The binder covers a mostly helical face of acyl carrier protein, where a patch of hydrophobic side chains lies beside a run of acidic ones. It is a 94-residue minibinder and meets this surface with its first and third helices. All structures and binding effects described here come from computation, and none of the binders has been made or assayed.

Target sequence: MNKTIRDLLAKFGALPVAVDQIEDEADLYATGLSSFASVQLMLGIEEAFDIEFPDNLLNRKSFASIAAIERTVGMILDGRKVA

Starting binder sequence: SEEVERKAREEARRVIVEMIGVVLRENPPSPENIERLSEEVYERALEELERRAREEIEREGSEEVRRKYPIAFEKLKKARGKIYRLVAFIVLNQ

Modelled complex:
Amino acid sequence: MNKTIRDLLAKFGALPVAVDQIEDEADLYATGLSSFASVQLMLGIEEAFDIEFPDNLLNRKSFASIAAIERTVGMILDGRKVA
Amino acid sequence: SEEVERKAREEARRVIVEMIGVVLRENPPSPENIERLSEEVYERALEELERRAREEIEREGSEEVRRKYPIAFEKLKKARGKIYRLVAFIVLNQ
Repeated sequence: MNKTIRDLLAKFGALPVAVDQIEDEADLYATGLSSFASVQLMLGIEEAFDIEFPDNLLNRKSFASIAAIERTVGMILDGRKVA
Repeated sequence: SEEVERKAREEARRVIVEMIGVVLRENPPSPENIERLSEEVYERALEELERRAREEIEREGSEEVRRKYPIAFEKLKKARGKIYRLVAFIVLNQ
């Protein structure tokens, strides 16, 4: 999961630093993640994990850090397993 | 098949993101125009998907291609509300 998210972030995040320099809990918006880049990243994540973000998770908190993205994707995948 | 449906979802997503970029670049967004811009994104995405479908079917015409685009259109039509939320997210969280 972490590697895939980092690859997507490198592809869509348009960040001014190398993604491998970013700690899992680092604030991505403070690092330079734009709201448009967040949408590109979200759609890339949906494709990579074959998921759809529910409306209540389409917010800044879900994309605030690599760790936040991992938790959000994990919650979506766990909810799908129950269903 | 599952592969055709996955490719259809990917195509719809790709077209949506591209048209968001095009429309918002052409029209500096503000809270006042979120609805208008989201409708323009939706309309342009439908037009772009139609253009891609016409070109790829003419060029290749395989059963996979012919099945992919109707599915992609259905997913795009169902995504109208999602497009609004994505445009709103971008404008309000700049």

At the start, binder Val17 and Ile20 on helix 1 and Leu86, Phe89 and Ile90 on helix 3 cover the patch around target Phe36, Val39, Met42, Leu43 and Leu58. Charged binder residues face the target's Glu46, Glu47, Asp50 and Asp55. Each candidate is built from, and compared with, the working design, meaning the best one so far.

The first candidate combines E10Q on helix 1 with R85L on helix 3 and is predicted to bind more tightly. Gln10 still rests against target Glu47, but without the like charge of the glutamate. Leu85 stays against target Asp55, giving up the arginine's salt bridge, while binder Arg14 gains one to target Glu47. Relief of repulsion is a plausible cause, though the substitutions cannot be credited separately. Both enter the working design.

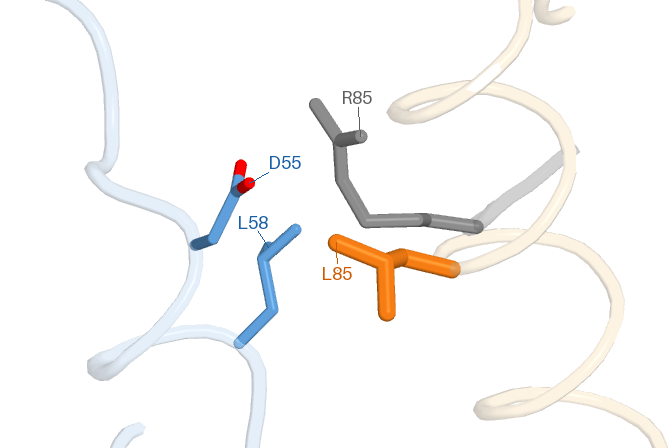
R85L beside target Asp55 and Leu58, with the old side chain gray, the new one orange and target residues blue. Here and below, any dashes link polar atoms that lie close in one sampled model; the discussion ignores those that don't recur across predictions.

L86E and I90N, both on helix 3, are strongly disfavored by the calculation. Leu86 lies against target Val39, Met42 and Leu58, and Ile90 against target Ser35, Phe36 and Val39. After the substitutions the binder cannot be placed reliably, so there are no new contacts to read. Burying a charge and an amide in this patch probably costs them their water with little in return.

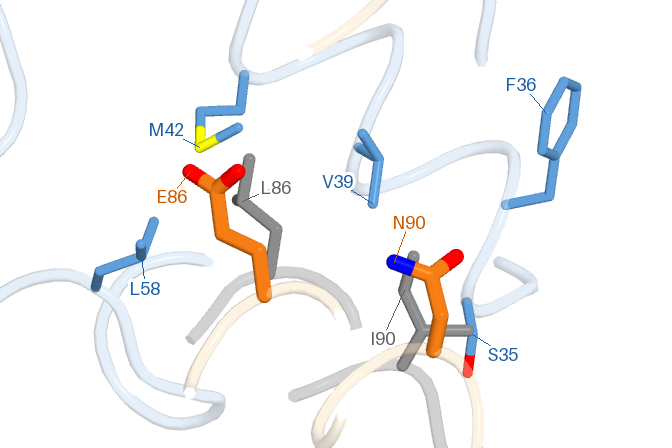
L86E and I90N with target Ser35, Phe36, Val39, Met42 and Leu58.

With R6G and Q10D on helix 1, the binder is predicted to bind more weakly. Gly6 loses the arginine's contact with target Asp50, and Asp10 returns a negative charge to the neighborhood of target Glu47. Either could hurt, and both glycine and aspartate are also poor helix formers. Neither is kept.

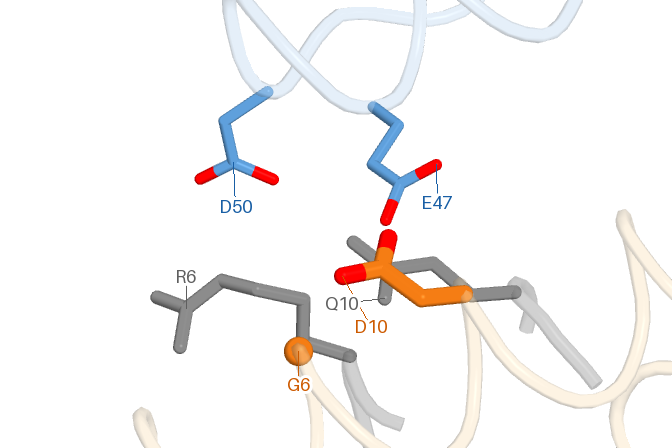
Q10D and R6G opposite target Glu47 and Asp50.

Pairing R14A on helix 1 with K82R on helix 3 is predicted to destabilize the complex. Ala14 gives up the salt bridge to target Glu47 and the contact with target Leu43. Arg82 keeps the lysine's links to target Asp55 and the Phe53 backbone, and trades contact with target Leu58 for a salt bridge to Glu46. The loss at binder position 14 looks the likelier cause, but the pair is set aside together.

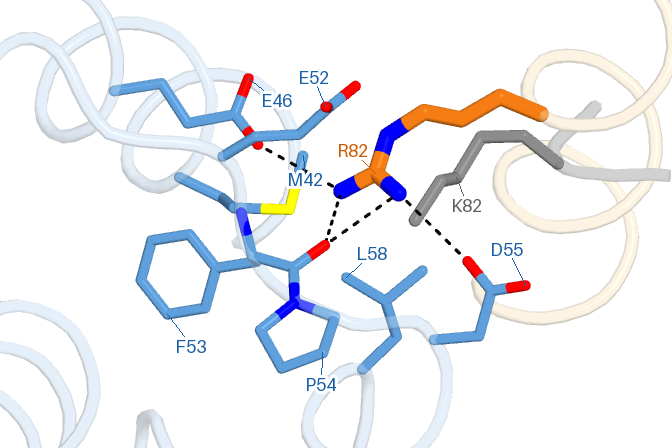
K82R among target residues including Glu46, Phe53, Asp55 and Leu58.

The next candidate, R13V with R14H on helix 1, is disfavored by the calculation. The arginines form salt bridges to target Glu46 and Glu47, respectively. In their place, Val13 touches only target Leu43, and His14 finds no lasting partner. Binder Lys82 and Arg9 take up those acids, apparently without making good the loss, and Arg9 leaves target Asp50. Both original arginines stay.

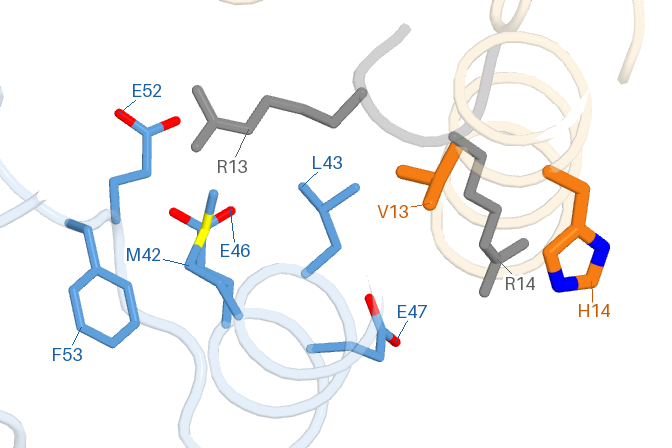
R13V and R14H near target Leu43, Glu46 and Glu47.

E60D in a binder loop and K82Y on helix 3 leave predicted binding about the same. Binder position 60 has no steady contact with the target in either form. Tyr82 only grazes target Met42, whereas the lysine engages target Phe53, Asp55 and Leu58. New packing, of binder Arg13 on target Leu43 and binder Leu85 on target Leu58, may compensate. The working design is unchanged.

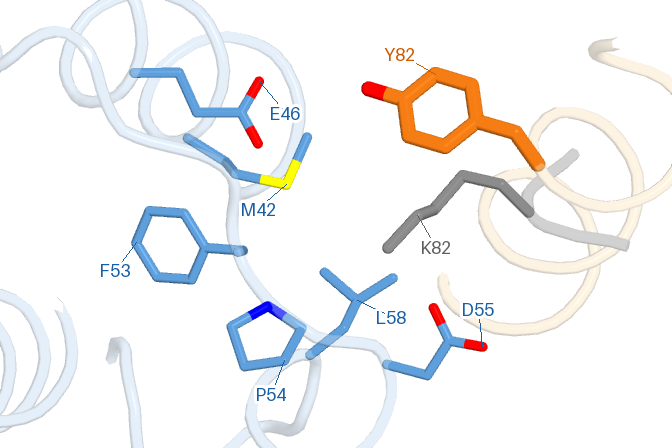
K82Y with target Met42, Phe53, Asp55 and their neighbors.

For Q10N on helix 1 with L85N on helix 3, the calculation shows no clear preference. Asn10 remains a neutral amide against target Glu47, and Asn85 replaces the leucine's packing on target Asp55 with a hydrogen bond. Both sites seem to accept a small polar side chain, but neither substitution is carried forward.

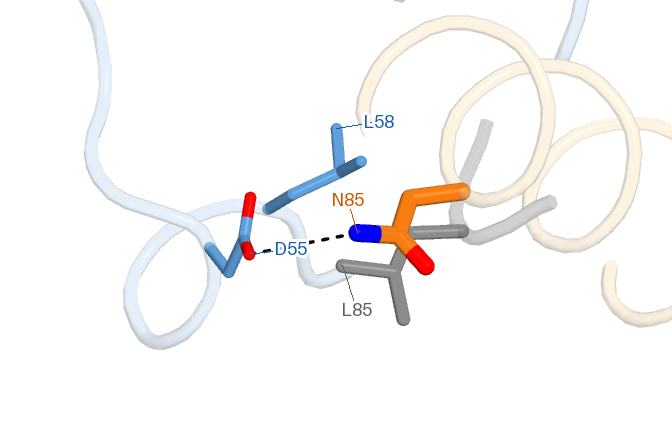
L85N next to target Asp55 and Leu58.

A candidate carrying F89I and I90V on helix 3 is predicted to bind more weakly. Phe89 spans target Ser35, Ser38, Val39, Leu58 and Asn59, of which Ile89 reaches only Leu58. Val90 holds on to target Phe36 but loses packing against Ser35 and Val39. Both replacements are hydrophobic, which suggests that this surface also needs enough bulk to cover it. The larger residues remain.

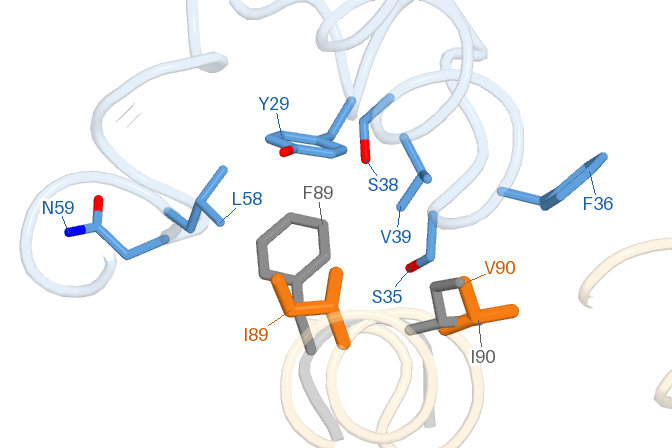
F89I and I90V over the target surface around Ser35, Phe36, Val39 and Leu58.

At the same positions, F89Y and I90Y are predicted to destabilize the complex severely. Tyr89 hydrogen-bonds to target Tyr29 and gains Met42 and Arg60 as target neighbors, but leaves Ser35, Val39 and Leu58. Tyr90 touches target Ser35 and Phe36 and also loses Val39. The larger, more polar rings probably fit the patch poorly, and the added hydrogen bond does not rescue the pair.

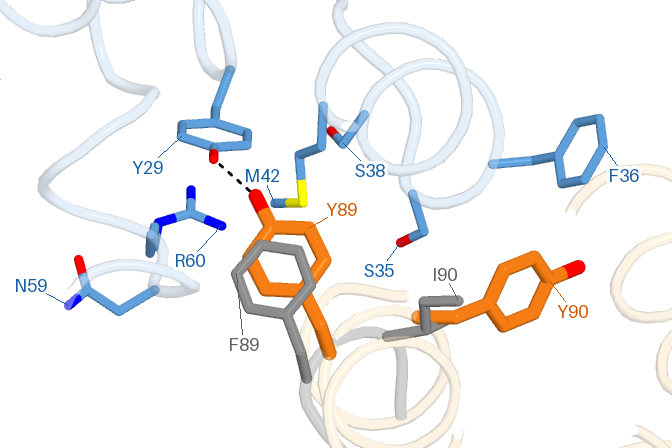
F89Y and I90Y with target residues including Tyr29, Phe36, Met42 and Arg60.

The calculation disfavors Q10E on helix 1 combined with L85T on helix 3. Glu10 again sets an acid beside target Glu47, and Thr85 touches target Leu58 instead of Asp55. The threonine may contribute, but the result fits the other variants at binder position 10, where designs with an amide fare better than those with an acid. Gln10 and Leu85 stay.

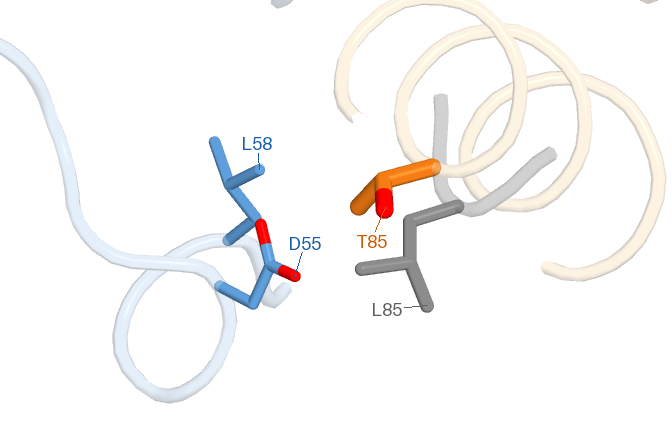
L85T alongside target Asp55 and Leu58.

With E60D in the loop and K82R on helix 3, the binder is predicted to bind more tightly. Binder Asp60 makes no steady target contact. Arg82 retains the lysine's salt bridge to target Asp55, its hydrogen bond to the Phe53 backbone and its packing on Leu58, and adds a salt bridge to target Glu46. Binder Arg13 also gains a hydrogen bond to the backbone of target Ile51.

Since E60D brings no gain alongside Tyr82, the comparison points to the arginine, whose broad guanidinium group can engage several partners at once. It also supports R14A as the liability in the earlier K82R candidate. E60D and K82R both join the working design.

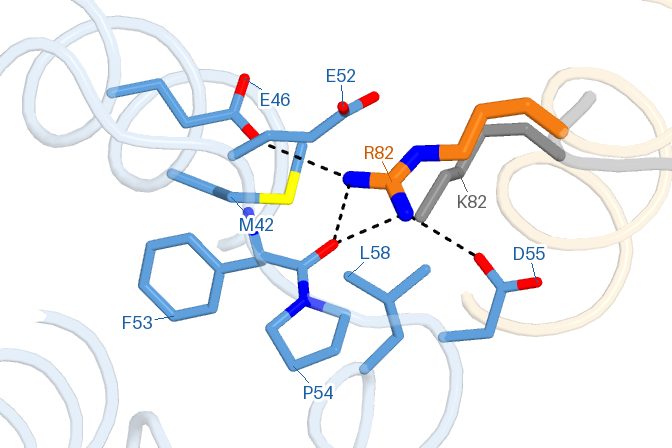
K82R facing target Glu46, Phe53, Asp55 and Leu58.

E11I on helix 1 and A79S on helix 3 make little difference to the predicted stability of the complex. Neither position holds a target contact before or after. Salt bridges rearrange elsewhere, with target Glu52 exchanging binder Arg13 for Lys75 and Arg82, but the substitutions bring no net gain and are dropped.

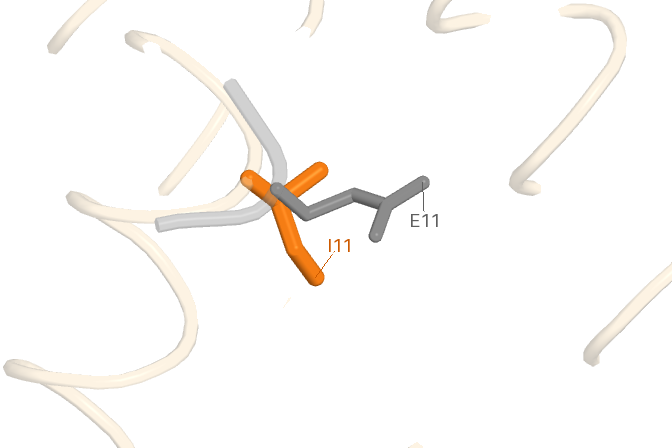
E11I on the binder, with no target residue near enough to draw.

L85N with N93H, both on helix 3, is neither favored nor disfavored by the calculation. Asn85 again hydrogen-bonds to target Asp55. His93 preserves the asparagine's packing and backbone hydrogen bond with target Arg60, and adds a backbone hydrogen bond with target Ser35. Such bonds may do little more than replace bonds to water, and the working design stands.

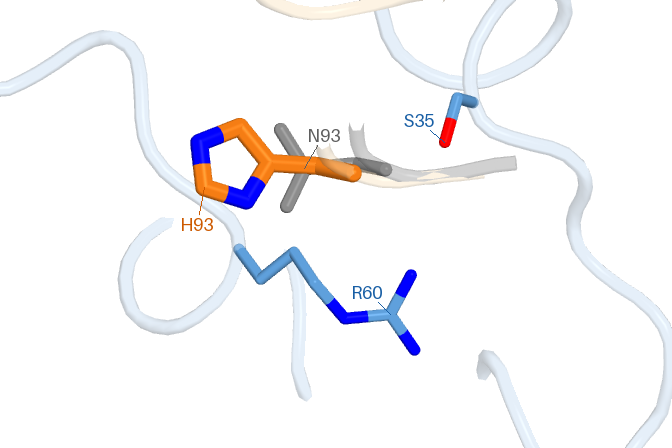
N93H near target Ser35 and Arg60.

Introducing R6D on helix 1 and R82E on helix 3 gives a candidate predicted to bind far more weakly. Asp6 puts a negative charge by target Asp50, where the arginine rested. Glu82 loses the links to target Glu46, Phe53, Asp55 and Leu58 and sits near another target acid, Glu52. Repulsion probably compounds the lost contacts, though the share of each reversal is unknown. Neither is adopted.

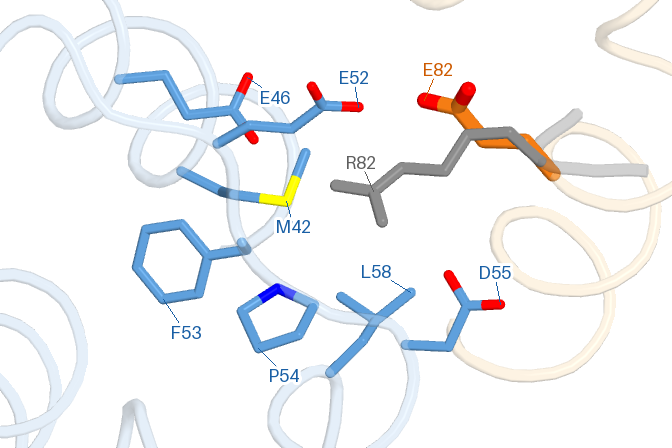
R82E amid target residues including Glu46, Glu52 and Asp55.

R9F on helix 1 and R82N on helix 3 are together predicted to destabilize the complex greatly. Phe9 leans on target Glu52 in place of the arginine's salt bridge to Asp50, which binder Arg6 takes over. Asn82 hydrogen-bonds to target Asp55 but no longer reaches Glu46, Phe53 or Leu58. Removing these long cationic side chains appears costly even when no acid is introduced, and both arginines are retained.

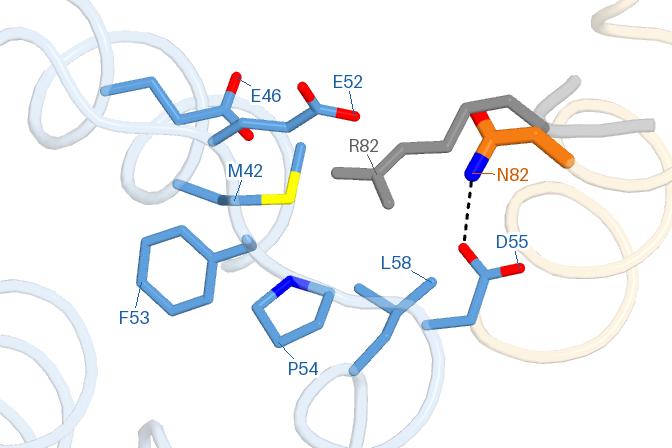
R82N with target Glu46, Phe53, Asp55 and surrounding residues.

A candidate with R13F on helix 1 and F89L on helix 3 is disfavored by the calculation. Phe13 still touches target Glu52 but cannot reproduce the salt bridges to Glu46 and Glu52 or the hydrogen bond to the Ile51 backbone. Leu89 contacts target Asn59 and Arg60, losing Ser35, Ser38, Val39 and Leu58. Either loss could explain the outcome, and neither substitution is kept.

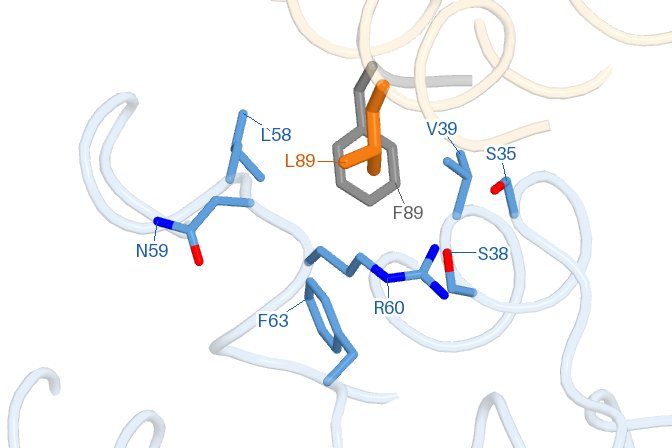
F89L by target residues including Val39, Leu58, Asn59 and Arg60.

The best design overall carries E10Q, E60D, K82R and R85L. It is predicted to bind far more tightly than the starting binder, and its interface is modelled with confidence.

Final binder sequence: SEEVERKARQEARRVIVEMIGVVLRENPPSPENIERLSEEVYERALEELERRAREEIERDGSEEVRRKYPIAFEKLKKARGRIYLLVAFIVLNQ

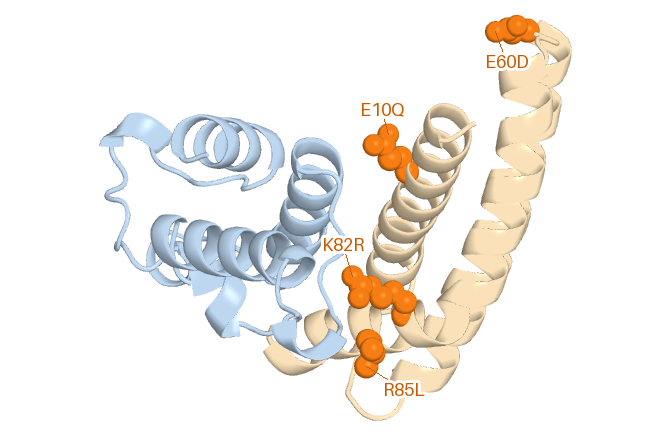
The whole final complex, with the target pale blue, the binder pale orange and the side chains that differ from the start as orange spheres.

Against this target, the predictions favor a closely fitted hydrophobic center bordered by positive charge. Binder Val17, Ile20, Leu86, Phe89 and Ile90 form the center, covering target Phe36, Val39, Met42, Leu43 and Leu58. Leucine at 86, phenylalanine at 89 and isoleucine at 90 are preferred, since candidates with smaller, larger or polar replacements there are all disfavored. The case for Val17 and Ile20 rests on their contacts alone.

Along the target's acidic edge, the predictions favor arginine at binder position 82, between target Glu46 and Asp55, and retaining binder Arg6, Arg9, Arg13 and Arg14 opposite target Glu46, Glu47, Asp50 and Glu52. Binder position 10 does best with a neutral amide. There is more freedom at binder position 85, which accepts leucine or asparagine, and at 93, which accepts asparagine or histidine.

Because the substitutions come in pairs, these preferences for single positions are largely inferred. Taken together, they argue against acids at binder positions 6, 10 and 82, against removing the arginines that face the target, and against trading the fit around target Val39 for an extra hydrogen bond.